# Tuning a minibinder against a DUF2283 protein

The target is a DUF2283 domain-containing protein from unclassified Planctomycetota, or possibly one domain of it.

Target sequence: MDKTLKEIYELVSHFIKLPETKMWIDYDKEADVLYINFKRPQKATDSEMLDNGVLLRYKNDELVGITILEASKR

The site spans strands bearing Val33, Tyr35, Met49, Leu55, Arg57, Thr67 and Leu69, bordered by loops carrying Arg40, Asp51, Asn52 and Glu70. A 93-residue helical minibinder meets it mainly through helices 2 and 5.

Starting binder: GKAVDKVIEIMEKNFKKGDKKARKAFYAAFMLAKAKIDEEKKEELKELLKEFGVDDDLLDDFLEEIKKDKEAREGFFKYFNKKHDEFIEILNQ

A model of the two together, with the target as the first chain:
Amino acid sequence: MDKTLKEIYELVSHFIKLPETKMWIDYDKEADVLYINFKRPQKATDSEMLDNGVLLRYKNDELVGITILEASKR
Amino acid sequence: GKAVDKVIEIMEKNFKKGDKKARKAFYAAFMLAKAKIDEEKKEELKELLKEFGVDDDLLDDFLEEIKKDKEAREGFFKYFNKKHDEFIEILNQ
């Protein structure tokens, strides 16, 4: 229990550094895909694949989401 | 192109059947088309696609079309963007 709370506290410091004040996080457990939405719906017009499984989603030039493939292996 | 259309057709048929591997195969096709991945991972994704119904010959044609045919490439990425939004919507229902 203390370990779980400690891990949650570690997430706080990272969340407040993100450029957005609202986020919707969806985890597709069957596909092992983590979706971080900065807009919902994203309605992205373009996607940029960074490396093995991190996907940046844009509507025009605005970053609207990040998709992490094989999320459990990160 | 014909290979891109056939891959999309196979994916749509499996989505309609509710195949749980269909979403993984969908993302595997996109990774093979766009990502810089090592050979071990590439073979893993190819095996997943083969299990899903995209054999090696079709996959080779698909990747060649994505590389050489701008219209086919843009069509696949447009299809990808649409399905990506659909998958998130399903999770939120």

All structures and outcomes here are computed, and none has been confirmed by experiment. Substitutions are always in the binder, and the residues they contact belong to the target. Each variant is compared with the working design, the best so far.

## 1. Ile37Phe, Asp38Ala, Lys41Arg, Glu44Pro

In the binder, loop residue Ile37 rests on Asn52, while Asp38 has no steady partner. On helix 3, Lys41 and Glu44 form salt bridges with Glu70 and Lys73, respectively. Should these substitutions be adopted, the predicted hold becomes far weaker. No reliable pose emerges. Proline may disrupt helix 3, but its effect is not isolated.

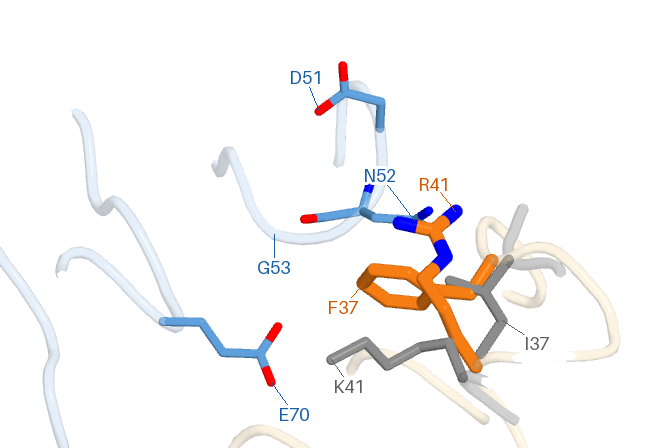
Lys41Arg and Ile37Phe laid onto the earlier pose near target Asn52 and Glu70, with old side chains gray, new ones orange and target residues blue. Throughout, dashed lines are the polar contacts of just the one model drawn; a bond that most other predictions lack is treated as absent in the text.

## 2. Tyr27Phe

Binder Tyr27, on helix 2, lies against Val33, Tyr35 and Leu69 and hydrogen-bonds to Tyr35. Tyr27Phe leaves the predicted hold about as it was. Phenylalanine loses the hydrogen bond, keeps the packing and adds Thr67, suggesting that the hydroxyl is dispensable. Tyrosine stays for now.

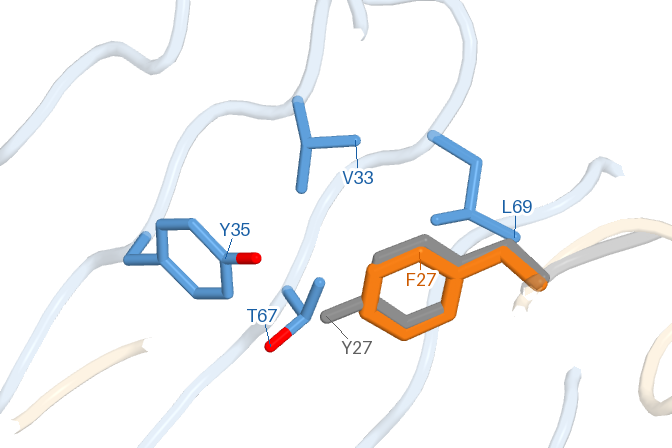
Tyr27Phe beside target Val33, Tyr35, Thr67 and Leu69.

## 3. Ala22Ser, Leu45Phe, Asp56Glu, Ile66Leu

These positions, on helices 2 to 4, have no steady target contact. We flag the variant as predicted to bind more loosely. Phe45 only grazes Glu70, while binder Lys34, Asp85 and Asn92 lose hydrogen bonds to the target. Changes within the binder may have shifted its contact face.

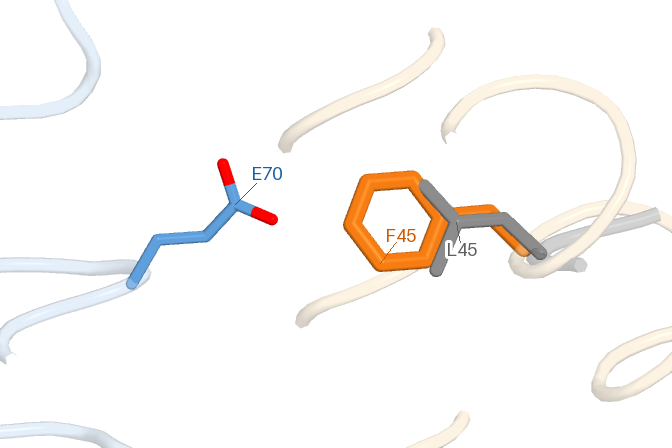
Leu45Phe near target Glu70, with the old binder laid onto the new pose.

## 4. Met31Trp

Binder Met31, on helix 2, touches Asn52 and Leu69. The Met31Trp variant is predicted to bind more avidly and becomes the working design. Tryptophan keeps those partners, adds Met49, Gly53 and Glu70, and hydrogen-bonds to the Asp51 backbone. The broad indole probably covers surface that methionine leaves open, while its NH suits the polar loop.

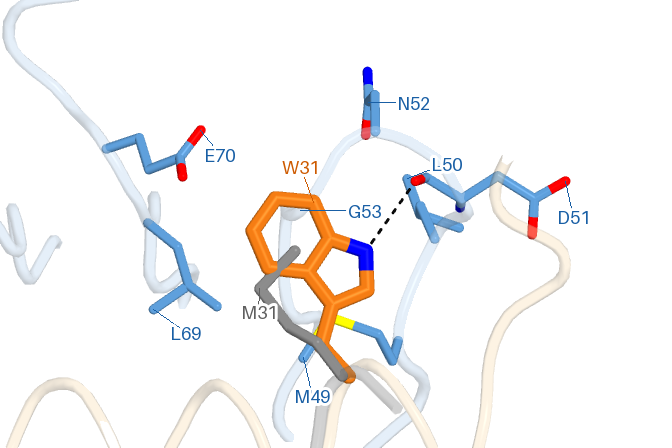
Met31Trp among target Met49, Asp51, Asn52, Gly53, Leu69 and Glu70.

## 5. Trp31Ser, Phe80Gln, Ile88Tyr, Leu91Ala

Binder Trp31 covers the Met49 and Leu69 patch. On helix 5, Phe80 meets Ser47 and Leu55, Ile88 meets Tyr35, and Leu91 meets Asp28 and Tyr35. The resulting binder is predicted to be far looser. It finds no dependable pose, plausibly because so much nonpolar packing changes at once.

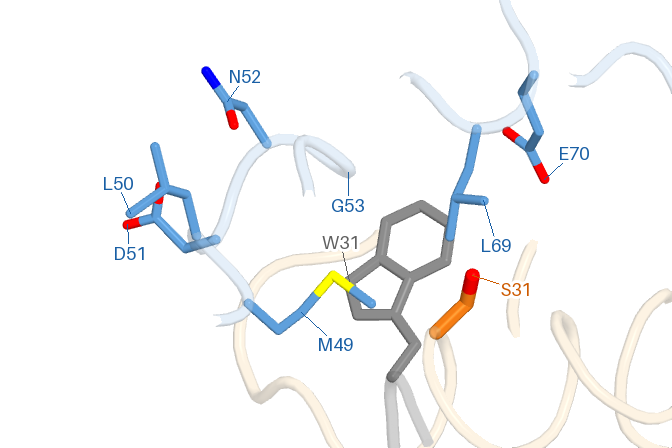
Trp31Ser with target Met49, Asn52 and Leu69.

## 6. Lys20Tyr, Lys41Pro, Glu44Arg, His84Asn

Binder Lys20, in a loop, touches Glu30; Lys41 and Glu44 pair with Glu70 and Lys73. His84, on helix 5, packs against Tyr35 and Arg57 and hydrogen-bonds to Arg57 and Thr67. In this variant, predicted recognition is far poorer. Tyr20 still touches Glu30, Pro41 loses contact, and Arg44 pairs with Glu70 but sits near the like-charged Lys73. Asn84 retains only packing on Arg57. Both the proline and the lost histidine bonds are plausible causes.

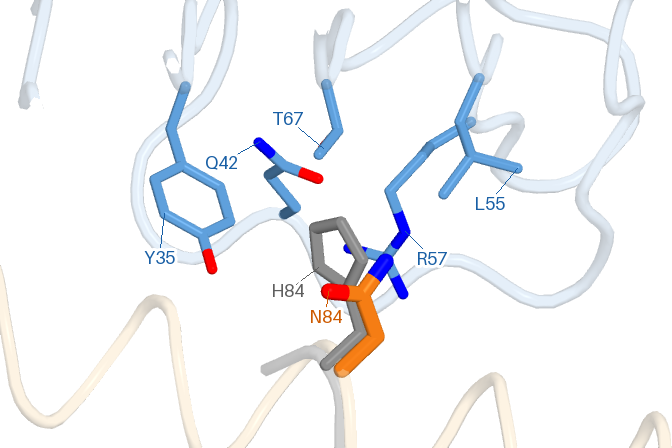
His84Asn with target Tyr35, Arg57 and Thr67.

## 7. Asp85Ala

Binder Asp85, on helix 5, forms a salt bridge with Arg57. Should Asp85Ala be adopted, the target is expected to be held more weakly. Alanine makes no steady contact, and binder Asn81 loses hydrogen bonds to Thr45 and Arg57. A polar side chain here probably supports the surrounding network.

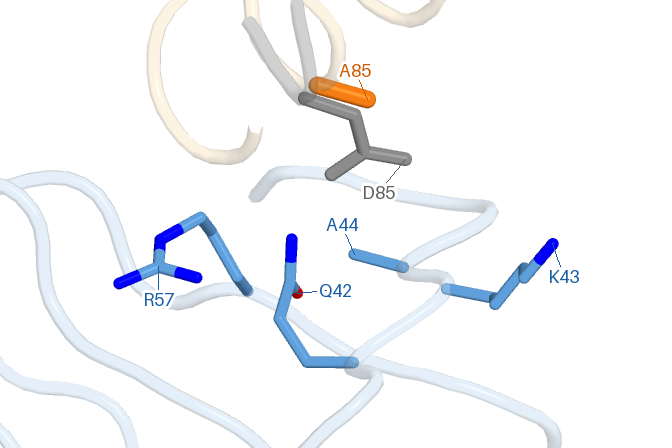
Asp85Ala near target Gln42 and Arg57.

## 8. Asn92Gln

Binder Asn92, at the end of helix 5, hydrogen-bonds to Arg40. Asn92Gln leaves the modelled hold essentially unchanged. The longer amide bonds to Asp26 and rests against Arg40, apparently an even trade. Asparagine stays for now.

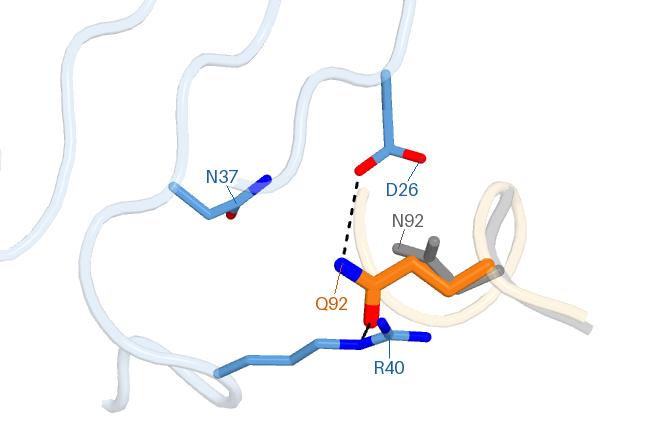
Asn92Gln with target Asp26 and Arg40.

## 9. Met11Phe, Tyr27Phe, Ile37Leu, Asn92Gln

Binder Met11, on helix 1, has no steady partner, and Ile37 now just brushes Asp51. Tyr27 sits on the Tyr35 patch, and Asn92 bonds to Arg40. We flag this combination as predicted to bind more tightly and carry all four substitutions forward.

Phe27 adds Thr67, Gln92 reaches Asp26, and binder Ala35 and Leu91 gain packing on Asp51 and Asp26, respectively. Phe11 and Leu37 add no contacts. Tyr27Phe and Asn92Gln are each neutral alone, so the gain may come from the other substitutions or from the combination.

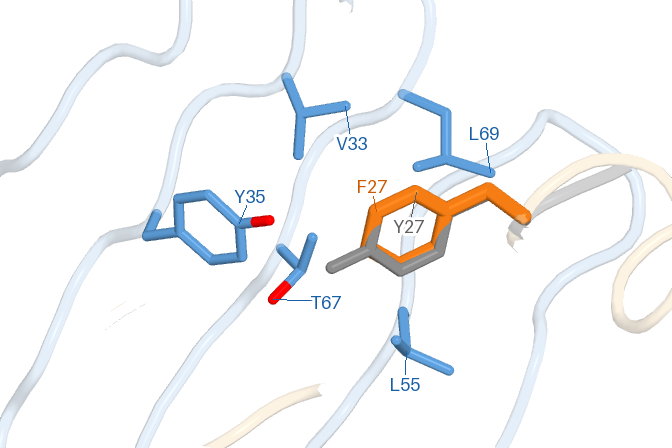
Tyr27Phe with target Val33, Tyr35, Thr67 and Leu69.

## 10. His84Leu

Binder His84 lies against Tyr35 and Arg57 and bonds to Arg57 and Thr67. The His84Leu variant is predicted to bind less avidly. Leucine preserves the packing but cannot form those hydrogen bonds. As asparagine also loses them, the position seems to need histidine's combination of shape and polarity.

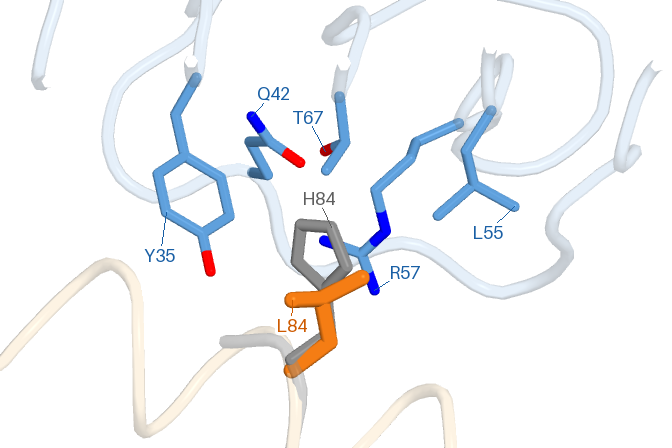
His84Leu with target Tyr35, Arg57 and Thr67.

## 11. Asn14Ala

Binder Asn14, on helix 1, has no steady target contact. The resulting binder is predicted to be tighter and becomes the working design. Ala14 makes no contact either, so the interface does not explain the gain. Alanine's greater preference for helices may steady the fold.

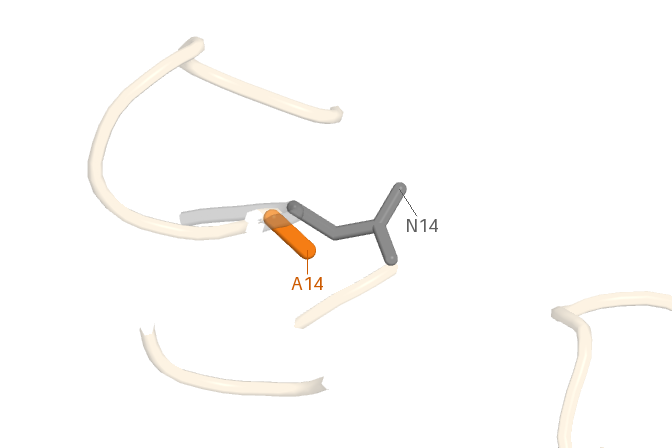
Asn14Ala, with no target residue close enough to draw.

## 12. Phe27Leu, His84Asn, Ile88Thr, Leu91Tyr

These binder positions all pack on target Tyr35, and Phe27 and His84 also reach Thr67. In this variant, predicted recognition is much poorer. Leu27, Asn84 and Tyr91 all lose Tyr35, and Asn84 forms neither of histidine's hydrogen bonds. Thr88 keeps Tyr35 and adds Gln42, while Tyr91 bonds to Asp28. These gains probably cannot offset the thinner packing around Tyr35.

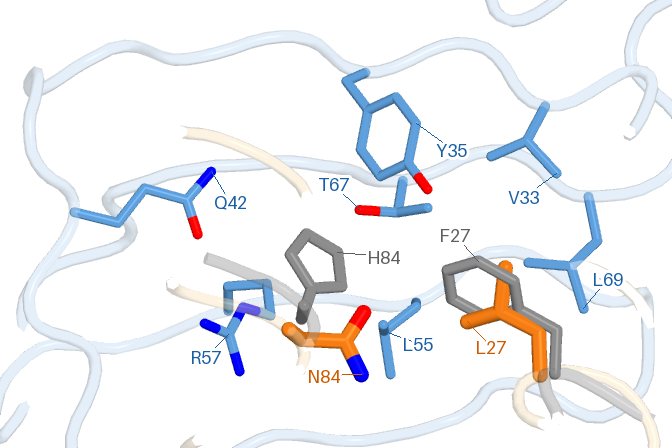
Phe27Leu and His84Asn around target Val33, Tyr35, Arg57, Thr67 and Leu69.

## 13. Lys20Ile, Phe30His, Asp85His, Leu91Met

Binder Lys20 touches Glu30, and Phe30, on helix 2, covers Ser47, Met49 and Leu55. Asp85 pairs with Arg57, and Leu91 meets Asp26, Asp28 and Tyr35. Should these substitutions be adopted, the predicted hold is about equally tight, so the working design stands.

Ile20 keeps Glu30, but His30 retains only Met49. His85 trades the salt bridge for a hydrogen bond to Gln42, and Met91 adds the target's Tyr27. Gains and losses may cancel, and the Arg57 salt bridge appears replaceable in this setting.

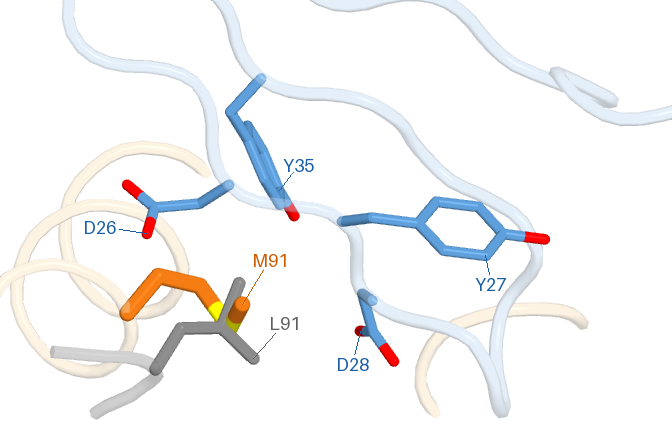
Leu91Met with target Asp26, Tyr27, Asp28 and Tyr35.

## 14. Phe30Thr, Trp31Leu, Lys41Asn, Gln92Asp

Binder Phe30 and Trp31 flank Met49, Lys41 pairs with Glu70, and Gln92 bonds to Asp26 and Arg40. These substitutions leave the predicted hold looser. Thr30 scarcely reaches Met49, and Leu31 loses Asn52, Gly53 and the Asp51 backbone bond. Asn41 offers Glu70 only a hydrogen bond, while Asp92 pairs with Arg40 but approaches the like-charged Asp26. Reduced aromatic coverage probably contributes, though no cause is isolated.

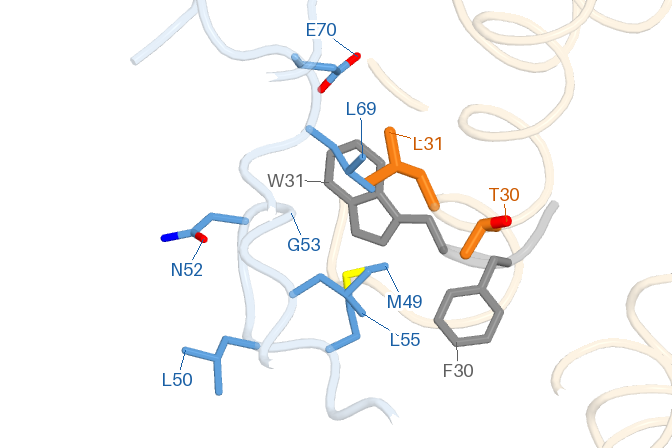
Trp31Leu and Phe30Thr near target Met49, Asn52, Leu55 and Leu69.

## 15. Asn81Ser

Binder Asn81, on helix 5, hydrogen-bonds to Ser47, Arg57 and the Thr45 backbone. We flag Asn81Ser as predicted to bind more loosely. Serine bonds to Arg57 and the Ala44 backbone but loses Thr45 and Ser47. It is probably too short to span the same partners.

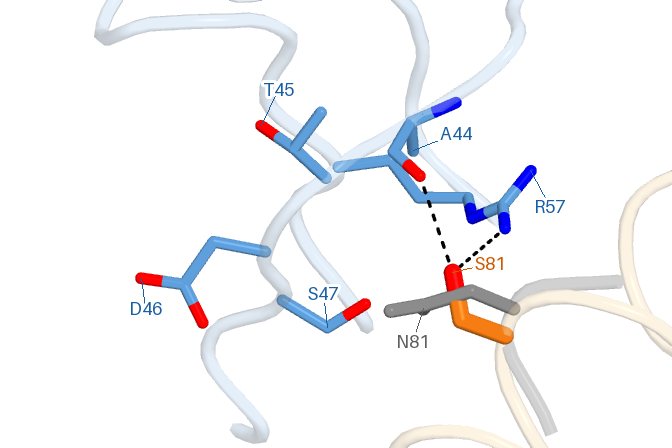
Asn81Ser with target Ala44, Thr45, Ser47 and Arg57.

## 16. Val54Ile

Binder Val54 sits in a loop without steady target contact. The Val54Ile variant is expected to bind about as well as the working design. Isoleucine also has no partner, which likely explains the tie, and valine stays.

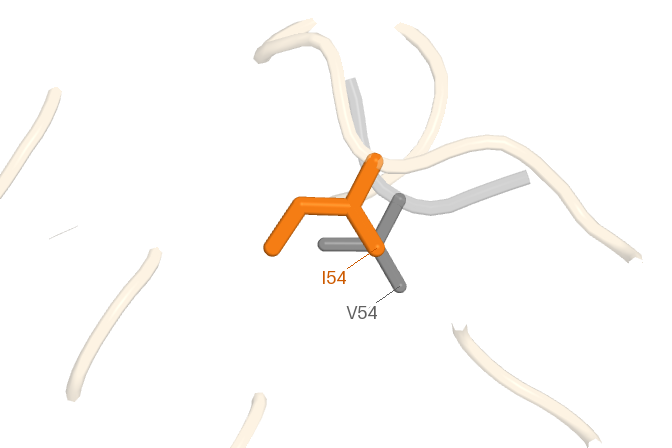
Val54Ile, with no target residue near enough to show.

## 17. Leu37Val

Binder Leu37 only skims Asp51. The resulting binder is predicted to be about as tight as the working design. Valine skims Asp51 too, while binder Ala35 shifts from Asp51 to Met49. This peripheral position seems tolerant of either side chain, and leucine stays.

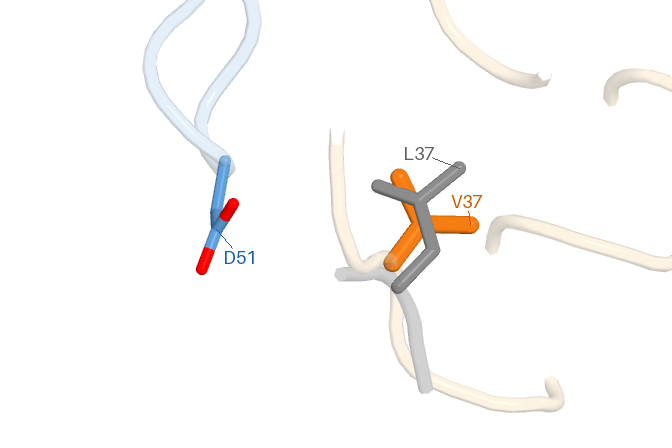
Leu37Val beside target Asp51.

## What the target wants

The best design is variant 11, carrying Met11Phe, Asn14Ala, Tyr27Phe, Met31Trp, Ile37Leu and Asn92Gln. It is predicted to bind far more tightly than the starting binder, with a confidently modelled interface.

Final binder: GKAVDKVIEIFEKAFKKGDKKARKAFFAAFWLAKAKLDEEKKEELKELLKEFGVDDDLLDDFLEEIKKDKEAREGFFKYFNKKHDEFIEILQQ

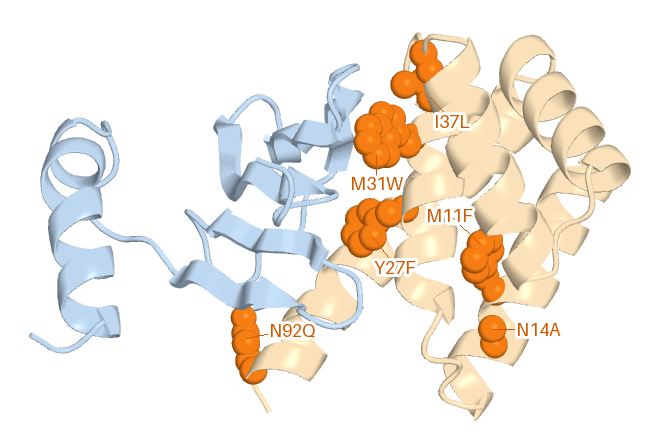
The final complex, with the target pale blue, the binder pale orange and side chains that differ from the start as orange spheres.

On binder helix 2, the predictions favor tryptophan at 31, spanning target Met49, Leu69 and the Asp51 loop. Either phenylalanine or tyrosine at 27 suits target Val33, Tyr35 and Leu69. Binder Phe30 and Phe80 cover target Leu55, and Ile88 and Leu91 meet target Tyr35, though these positions are varied only in combinations.

On helix 5, the predictions favor polar groups around target Arg57: histidine at 84, asparagine at 81, and a side chain at 85 that can form a salt bridge or hydrogen bond. Either amide serves at 92. Away from the interface, alanine is favored at 14.

The predictions argue against leucine at 84, serine at 81 and alanine at 85. Less certainly, they also disfavor prolines in helix 3 and shrinking several packing residues at once.